# Reading a Basic Groove: Notes on a Minibinder for a Streptomyces Toxin Domain

## The chemical problem

The target is a polymorphic toxin type 30 domain-containing protein from Streptomyces; the sequence below may be one domain of it. Bacteria use polymorphic toxins as weapons against competing cells.

Target sequence: MTNPHAWADPLGLAPCPSRVEGGGWDVRGRNPLDIVPGDAEMRTLKPDPNGGAQKGVEYKWQDSETGNTVRLRVHDKDGTAPPGSNAANGGIYRLSIGGRYQDEAGNLYHRQVHNPNSPNYNDNAAHATHIPWPTQFPLPY

The binder is a 94-residue helical minibinder.

Starting binder sequence: MSKMELISKVRVSPPYIKMMRFMRENAEYFKSEEDYEAAGDEFRSKLREIFEEKERKGLSDEEFNRRLEETSREFKKELEEELERNRRARERQQ

Predicted starting complex, target first:
């Protein structure tokens, strides 16, 4: 048995971020780390040798409600990202559930929305799923 | 049966093993390691749903196998098209 929210609200009165229809989390206004269970696997992301992101971490676990793999990946500014993108302007995170990426409100999008070679390419969805790290919360890297 | 036990069964199933072999043999045509990982996460999710439905609703072996085959065939077709588009795009940039 995993302990999905061992570090959540110490008073036990405030709920974890809400799950929305479709299975994502509404993390608007919240620390994205609030959804990470205490037994999540963590790894340090390698610096990109081509000048992209140099610092980052990934948390990986199985969603207690569905069993799907969840990945929260957080990294610093990516110098190779398209100009004007969130990743080009600062640190971002991406949150995926069963291979689909979510926006900050918990809406899920196809894994290929960022790939210009894909029929699923959607510039607005790619932008919405590369979410700026909220500056009021400490960076996990 | 627990969610962890269902995932374990998916990971040893023939359609999963066959798909992961295909993906490994074609890993260079994924746009990134992240895309490769996301594709694997997606396929496991699709198979897990079928395994869960069989256990919860008692699907016949015939219907279970039919859904596994159909899902695997559709996923592979979409993946082949994705990888071919990536390959062609890479050739244009050389």
């Amino acid at each position: 048995m995993t302990n999905p929210h061992a570090w959540a609200d110490p008073l036990g009165l405030a709920p974890c971020p809400s799950r929305v229809e479709g299975g994502g989390w509404d993390v608007r206004g919240r620390n994205p780390l609030d959804i990470v269970p205490g037994d999540a696997e963590m790894r340090t992301l390698k610096p990109d040798p081509n000048g992209g992101a140099q610092k980052g971490v990934e948390y990986k676990w199985q969603d207690s409600e569905t069993g799907n793999t969840v990945r929260l990946r957080v990294h610093d500014k990516d110098g190779t990202a398209p100009p004007g993108s969130n990743a080009a302007n600062g640190g971002i995170y991406r949150l995926s559930i069963g291979g689909r990426y979510q926006d900050e409100a918990g809406n899920l999008y196809h894994r290929q929305v960022h790939n210009p070679n894909s029929p699923n390419y959607n510039d607005n969805a790619a932008h919405a799923t590369h979410i700026p790290w909220p500056t009021q919360f400490p960076l996990p890297y | 049966m627990s969610k962890m036990e269902l995932i374990s069964k998916v990971r040893v199933s023939p359609p999963y093993i066959k798909m992961m072999r295909f993906m490994r043999e074609n890993a260079e045509y994924f746009k990134s390691e992240e895309d490769y990982e996301a594709a694997g996460d997606e396929f496991r999710s699709k198979l897990r749903e079928i395994f869960e439905e069989k256990e919860r609703k008692g699907l016949s072996d015939e219907e279970f196998n039919r859904r596994l085959e159909e899902t695997s065939r559709e996923f592979k077709k979409e993946l082949e098209e994705e990888l071919e588009r990536n390959r062609r795009a890479r050739e244009r940039q050389q």

The site is rich in positive charge. Target strands contribute R43, R71, R73 and R94, and a loop adds R111. One acid, E58, sits among them. Around this charged centre lie polar and small residues: Q62, T66, G67, N68 and T69 on one side, G98 and Y101 on another, and a loop running from Q112 and H114 to N115, N117 and P119. A binder must answer the arginines, yet also fit closely against surfaces that offer little charge.

The starting design met the site mainly with helix 3, whose acids E34, D35, E37, D41 and E42 faced the target. Helix 4 reached the far loop through E82, R85 and N86, while helix 1 and K31 touched the edges.

All the structures here, and every gain, loss or tie, were calculated rather than measured; whether any of these designs really binds is unknown. Each variant was compared with the current lead, meaning the best-ranked design so far. Every mutation is in the binder.

## R to M at position 48

R48, on helix 3, lay against target T66 and G67, with hydrogen bonds to the backbone of T66 and to N68. The mutation replaced a long, charged side chain with a flexible, uncharged one.

The variant ranked better and became the current lead. M48 kept only a light touch on T66, so the contacts do not explain the gain. A shorter contact list, evidently, need not mean a poorer prediction.

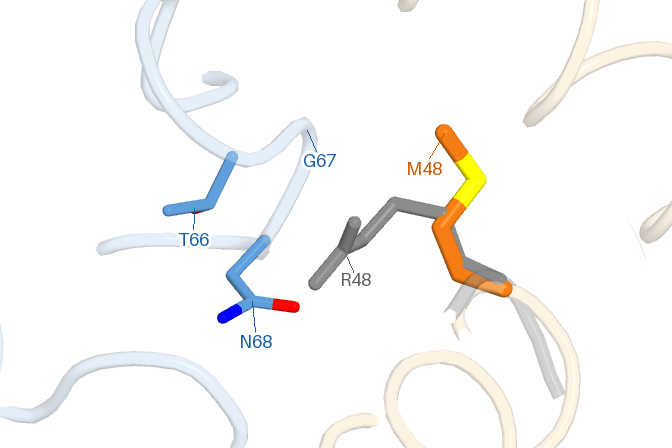
R48M in close-up, with the old side chain in gray, the new one in orange and target residues T66, G67 and N68 in blue. Only one of the repeated predictions is pictured each time, with dashes for its possible hydrogen bonds; a bond that most other predictions lack is treated as absent in the text.

## M to I at position 48

In the current lead, M48 only grazed target T66. Isoleucine is also greasy, but stiffer and branched close to the backbone.

The swap made no real difference to the predicted ranking, and M48 stayed in the lead. I48 settled against target G67, and the binder's I7 gained contacts with Q62 and G67. The likely lesson is that this edge accepts either hydrophobic shape.

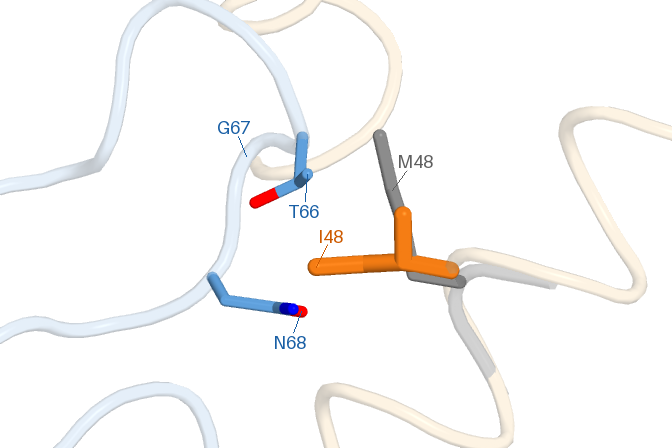
M48I in close-up, with target residues T66, G67 and N68.

## D to N at position 35

D35, on helix 3, formed hydrogen bonds with target Q112 and H114. Asparagine is almost the same size and still polar, but has no negative charge, so this variant asked whether the charge mattered.

It was a poorer predicted binder, and the lead kept D35. N35 held on to Q112 but lost H114, and the neighbouring E42 no longer lay against target R111. Losing the negative charge probably weakened this part of the interface.

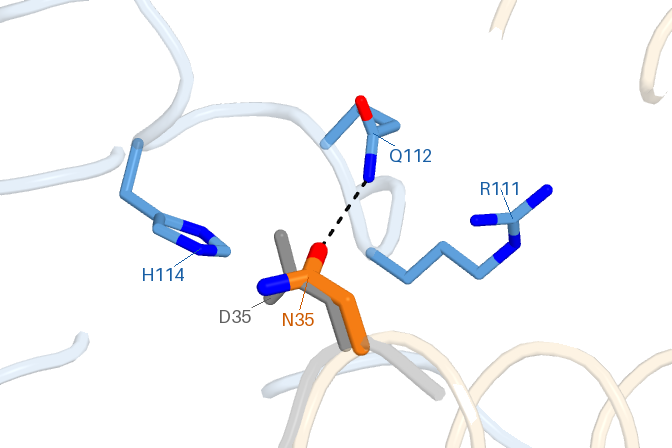
D35N in close-up, with target residues R111, Q112 and H114.

## E to I at position 34

E34, on helix 3, made a salt bridge with target R94 and a hydrogen bond to Y101, while resting against R73, R94 and Y101. Isoleucine offered hydrophobic bulk in place of charge.

The mutation was predicted to diminish binding, so E34 was retained. I34 touched only R73. Binder I7 picked up contacts with Q62 and G67, but these did not rescue the ranking. An uncharged side chain cannot pair with arginine, which probably accounts for much of the loss.

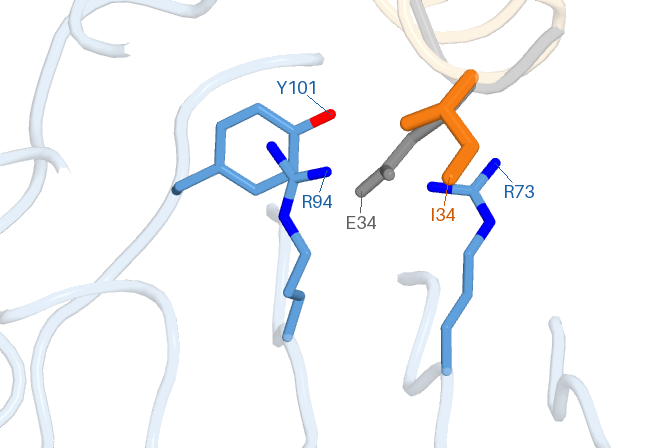
E34I in close-up, with target residues R73, R94 and Y101.

## I to H at position 7

I7, on helix 1, made only slight contact with target G67. Histidine is larger and more polar, and so might engage the polar residues nearby.

The variant ranked level with the current lead, which was left unchanged. H7 now rested against target Q62. That new contact brought no predicted advantage, perhaps because position 7 lies at the margin of the interface.

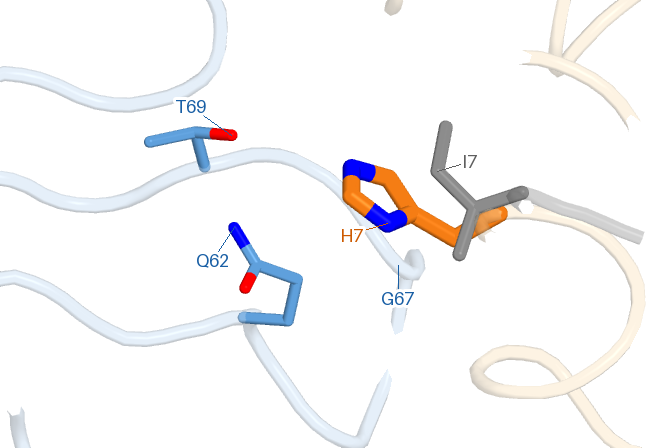
I7H in close-up, with target residues Q62, G67 and T69.

## E to S at position 33

E33, at the start of helix 3, formed a salt bridge with target R43. Serine is small and neutral, so the mutation removed both the charge and most of the side chain's reach.

Predicted affinity was about the same, and E33 remained in the lead. S33 had no lasting contact with the target, and the salt bridge between binder E34 and target R94 was missing as well. R43 could still pair with binder E37, which may be why the loss at position 33 was tolerated.

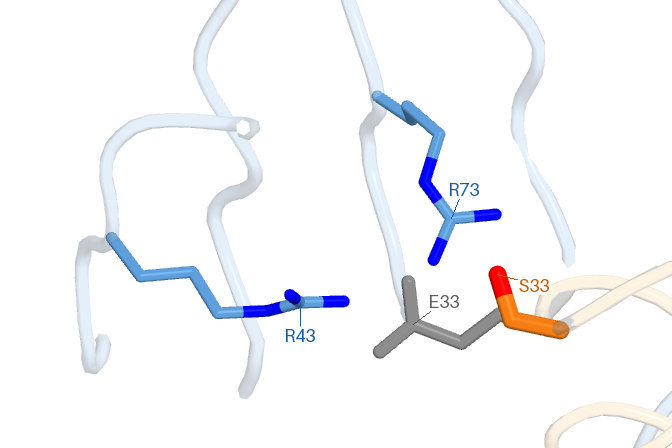
E33S in close-up, with target residues R43 and R73.

## E to I at position 37

E37, near the middle of helix 3, formed salt bridges with target R43, R71 and R73 and lay against R71. It also sat near target E58, a like charge. Isoleucine would remove both the attraction and the repulsion.

The variant ranked worse, and the lead kept E37. I37 still rested against R71, but all three salt bridges were gone. The modest hydrophobic contact that remained was probably too little to replace them.

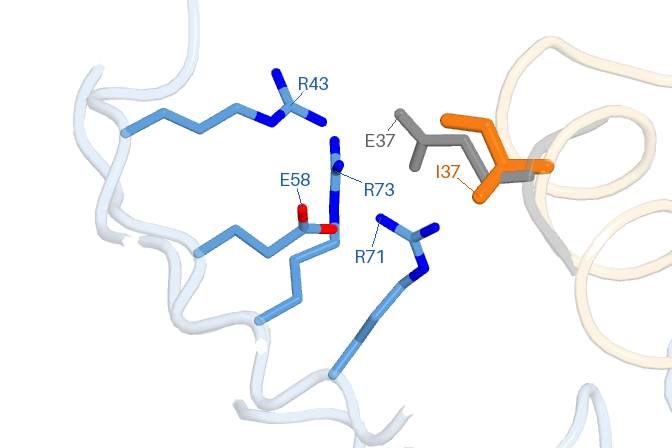
E37I in close-up, with target residues R43, E58, R71 and R73.

## R to T at position 85

R85, on helix 4, reached the far loop, where it made a hydrogen bond to the backbone of target N117 and lay against N117 and P119. Threonine is polar too, but much shorter and uncharged.

This change was predicted to weaken binding, so R85 stayed. T85 kept some contact with N117 but lost the hydrogen bond and P119. The shorter side chain probably could not cover the same ground.

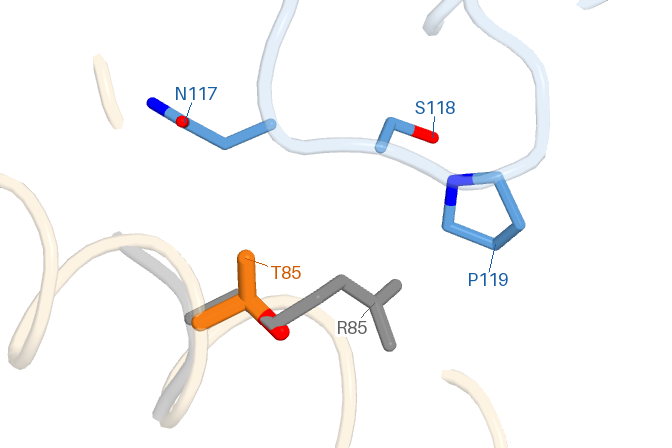
R85T in close-up, with target residues N117, S118 and P119.

## E to M at position 33

Position 33 came up again, with E33 still paired to target R43. Methionine is similar in length to glutamate but hydrophobic, so this variant removed the charge while keeping much of the bulk.

It neither gained nor lost appreciably in the predictions, and E33 was carried forward. M33 made no lasting contact with the target. As with serine, the likely reason is that binder E37 could still answer R43.

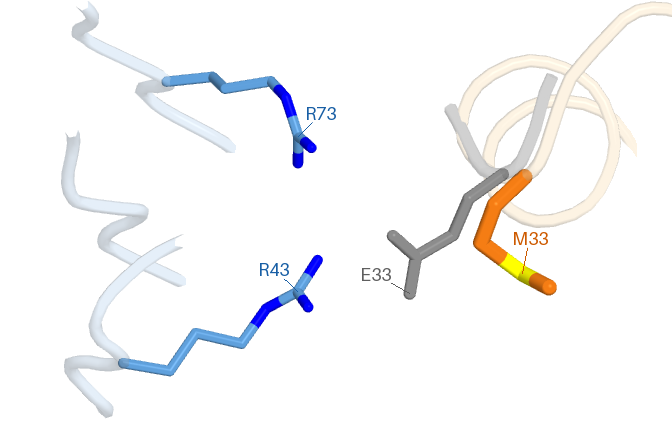
E33M in close-up, with target residues R43 and R73.

## D to E at position 41

D41, on helix 3, made a salt bridge with target R71 and fitted against T69 and G98. Glutamate has the same charge and one more carbon in its side chain, making this a test of length alone.

The variant ranked far worse, and D41 was kept. The model did not settle on a trustworthy placement for the complex, so no new contacts can be read. Because the charge was unchanged, the added length is the likely source of trouble, though how it acted cannot be seen.

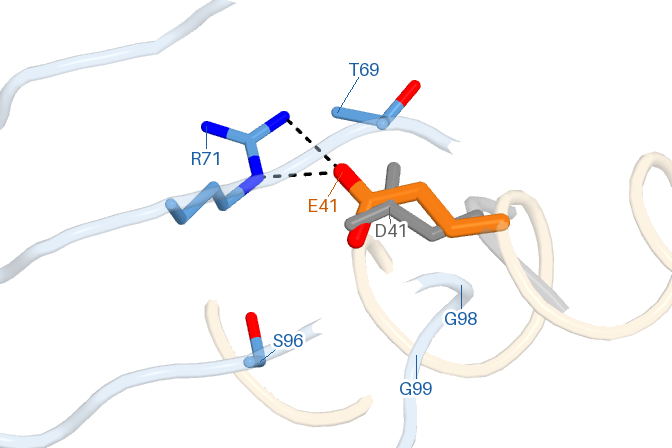
D41E in close-up, with target residues T69, R71, S96, G98 and G99.

## E to K at position 34

E34 still formed its salt bridge with target R94 and its hydrogen bond to Y101, with R73 close by. Lysine is also long and charged, but its charge is positive.

Predicted affinity was far lower, and E34 stayed in the lead. Here too the model gave no reliable placement, so the new contacts are unknown. A positive charge facing R73 and R94 would be expected to repel them, which is the probable reason for so large a drop.

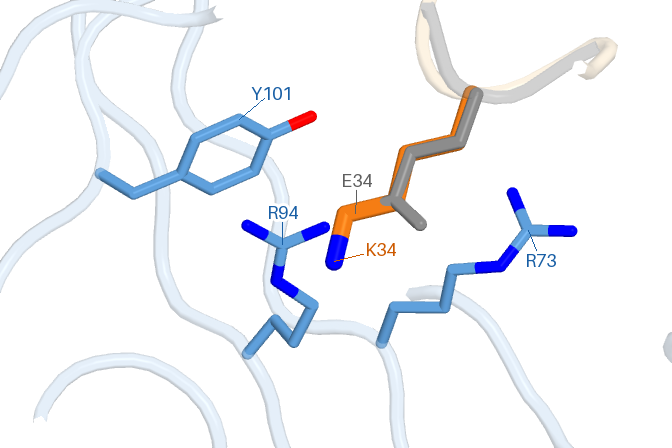
E34K in close-up, with the variant laid onto the earlier design's pose and target residues R73, R94 and Y101 drawn.

## N to Q at position 86

N86, on helix 4, made a hydrogen bond to target N115. Glutamine carries the same amide group on a side chain one carbon longer.

The two designs were predicted to bind about equally well, and N86 was retained. Q86 lost the hydrogen bond and only brushed N115 and N117. That single bond probably contributed little to the prediction.

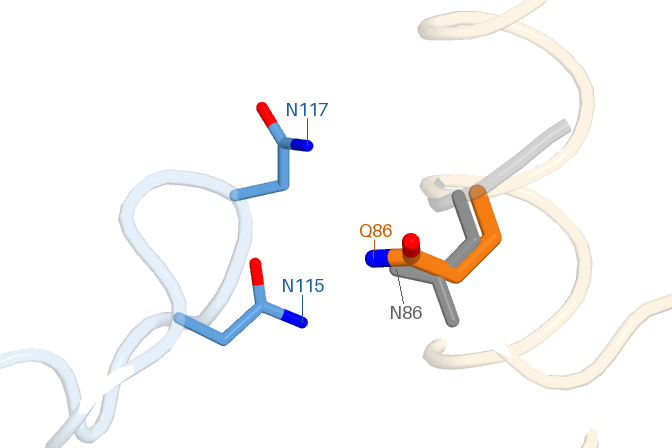
N86Q in close-up, with target residues N115 and N117.

## R to Q at position 85

R85 was still bonded to the backbone of target N117 and resting against N117 and P119. Glutamine is longer than threonine and can form hydrogen bonds, but it lacks arginine's charge and full reach.

The variant was a poorer predicted binder, and R85 remained. Q85 touched N117 but, like threonine before it, lost both the hydrogen bond and P119. Polarity alone was apparently not enough here.

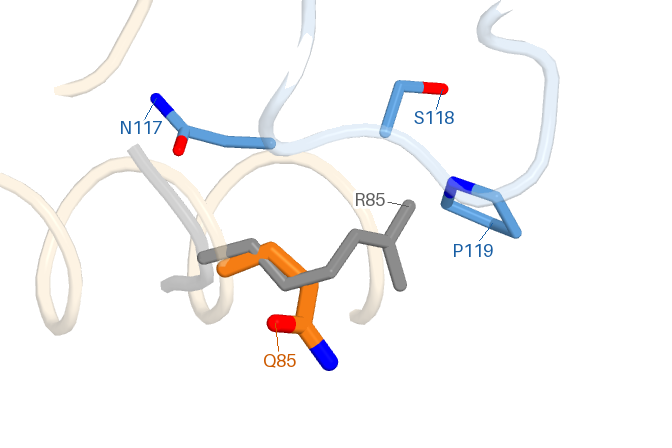
R85Q in close-up, with target residues N117, S118 and P119.

## R to E at position 44

R44, on helix 3, made a hydrogen bond to target T69 but sat close to R71, another positive charge. Glutamate reverses the sign of the side chain.

The mutation was predicted to boost binding, and E44 joined M48 in the current lead. E44 kept the hydrogen bond to T69, and binder R11 gained one to the same residue. Removing a like charge from beside R71 probably helped, although no salt bridge between E44 and R71 appeared.

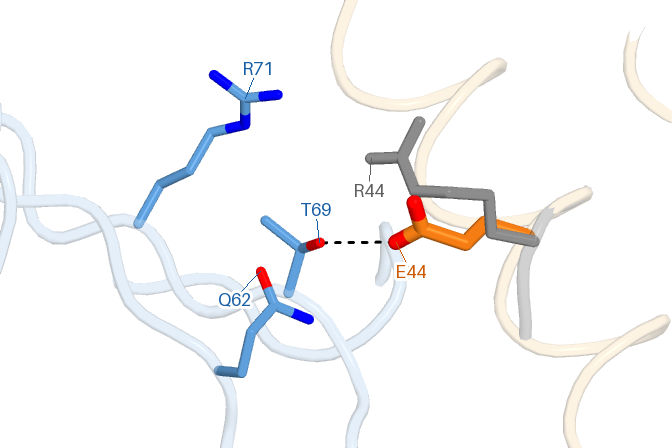
R44E in close-up, with target residues Q62, T69 and R71.

## R to D at position 24

R24, on helix 2, had no lasting contact with the target. Aspartate is shorter and carries the opposite charge.

The variant ranked better, so D24 was added to M48 and E44 in the lead. D24 did not contact the target either. The interface therefore offers no explanation for the gain, and the cause remains open.

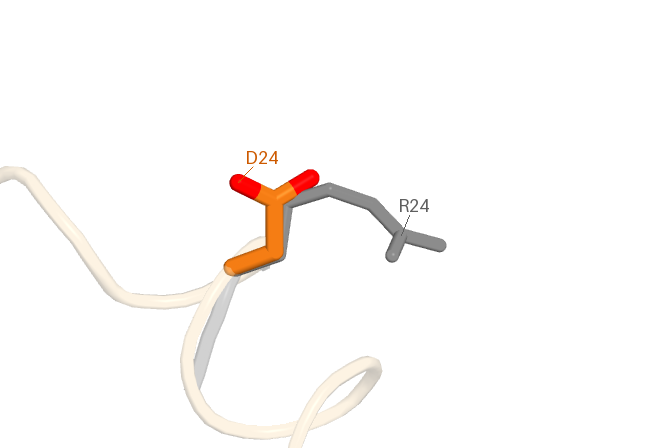
R24D in close-up, where no target residue is close enough to be drawn.

## D to Y at position 41

D41 still held its salt bridge with target R71 and its place against T69 and G98. Tyrosine is far larger, aromatic and neutral, though its hydroxyl can form hydrogen bonds.

The change was predicted to diminish binding, and D41 was kept. Y41 made a hydrogen bond to target K60 and lay against T69 and R71, while binder E34 gained a hydrogen bond to Y101. These additions did not offset the loss, which probably owes something to the missing salt bridge with R71.

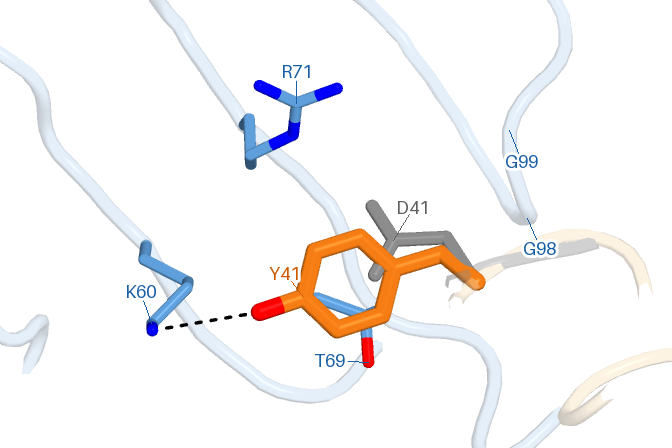
D41Y in close-up, with target residues K60, T69, R71, G98 and G99.

## E to W at position 37

E37 still bridged target R43, R71 and R73, with E58 nearby. Tryptophan gives up the charge, as isoleucine did, but brings a broad aromatic surface.

This variant came out roughly even with the lead, which kept E37. W37 rested against R71, and binder E34 gained contact with Y101, including a hydrogen bond, but lost its salt bridge with R73. Tryptophan's larger surface may have made up for the lost charge where isoleucine's could not.

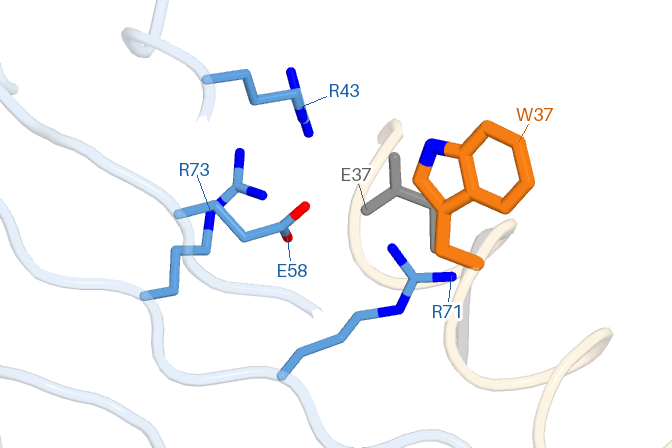
E37W in close-up, with target residues R43, E58, R71 and R73.

## I to T at position 7

I7 lightly touched target Q62 and G67. Threonine is similar in shape but has a hydroxyl group, giving it a chance to form a hydrogen bond.

The predicted ranking barely moved, and I7 stayed. T7 made a hydrogen bond to the backbone of G67, and binder M48 moved into contact with the same glycine. As with histidine, new contacts at this margin brought no predicted benefit.

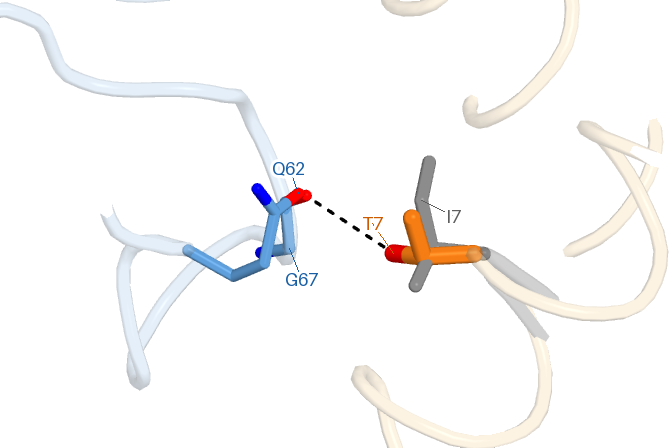
I7T in close-up, with target residues Q62 and G67.

## The final design

The best design overall was the lead carrying M48, E44 and D24. It ranked far better than the starting design, and its modelled interface was a confident one.

Final binder sequence: MSKMELISKVRVSPPYIKMMRFMDENAEYFKSEEDYEAAGDEFESKLMEIFEEKERKGLSDEEFNRRLEETSREFKKELEEELERNRRARERQQ

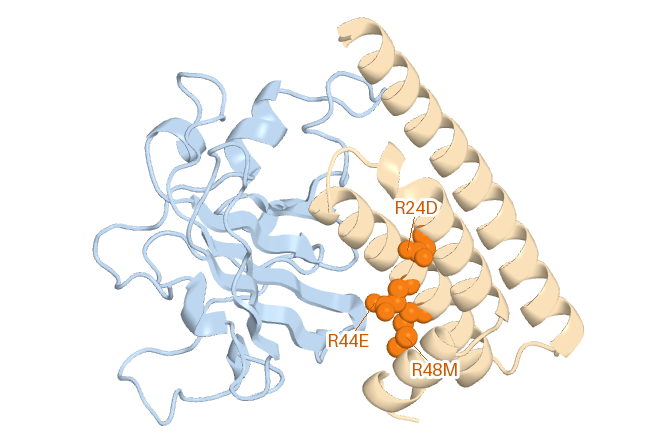
The whole final complex, with the target in pale blue, the binder in pale orange and the side chains that differ from the start as orange spheres.

## What this target wants from a binder

The predictions favor an acidic helix 3 set against the target's arginines. Position 34 carries the clearest charge requirement: glutamate pairs with R73 and R94, a hydrophobic replacement ranked worse, and a positive one far worse. At position 35, aspartate was favored over its neutral twin, asparagine.

Position 41 calls for aspartate in particular. Glutamate kept the charge and tyrosine added surface, yet both ranked lower, so neither charge nor size is sufficient by itself. Position 37 is less strict: glutamate serves well, tryptophan came out about even, and the smaller isoleucine fell behind. At position 44, glutamate was favored over arginine, which placed a like charge near R71.

Toward the far loop, the predictions favor a long, positive arginine at position 85, where it reaches N117 and P119. Threonine and glutamine both fell short. At position 48, methionine was favored over arginine and isoleucine did about as well, so an uncharged, hydrophobic side chain seems suitable.

Other positions leave room for choice. Changes at 7, 33 and 86 had little predicted effect, even when a salt bridge or hydrogen bond disappeared. Aspartate at position 24 was favored without touching the target, for reasons the interface does not show. Binder E42 and E82 both pair with R111 in the final model, but neither was varied, so their importance is untested.

The main things to avoid are positive charge facing R71, R73 and R94, neutral replacements at positions 34 and 35, and extra length at position 41. Counting contacts is also a poor guide: some favored mutations lost contacts or made none, and several that gained them brought no predicted improvement.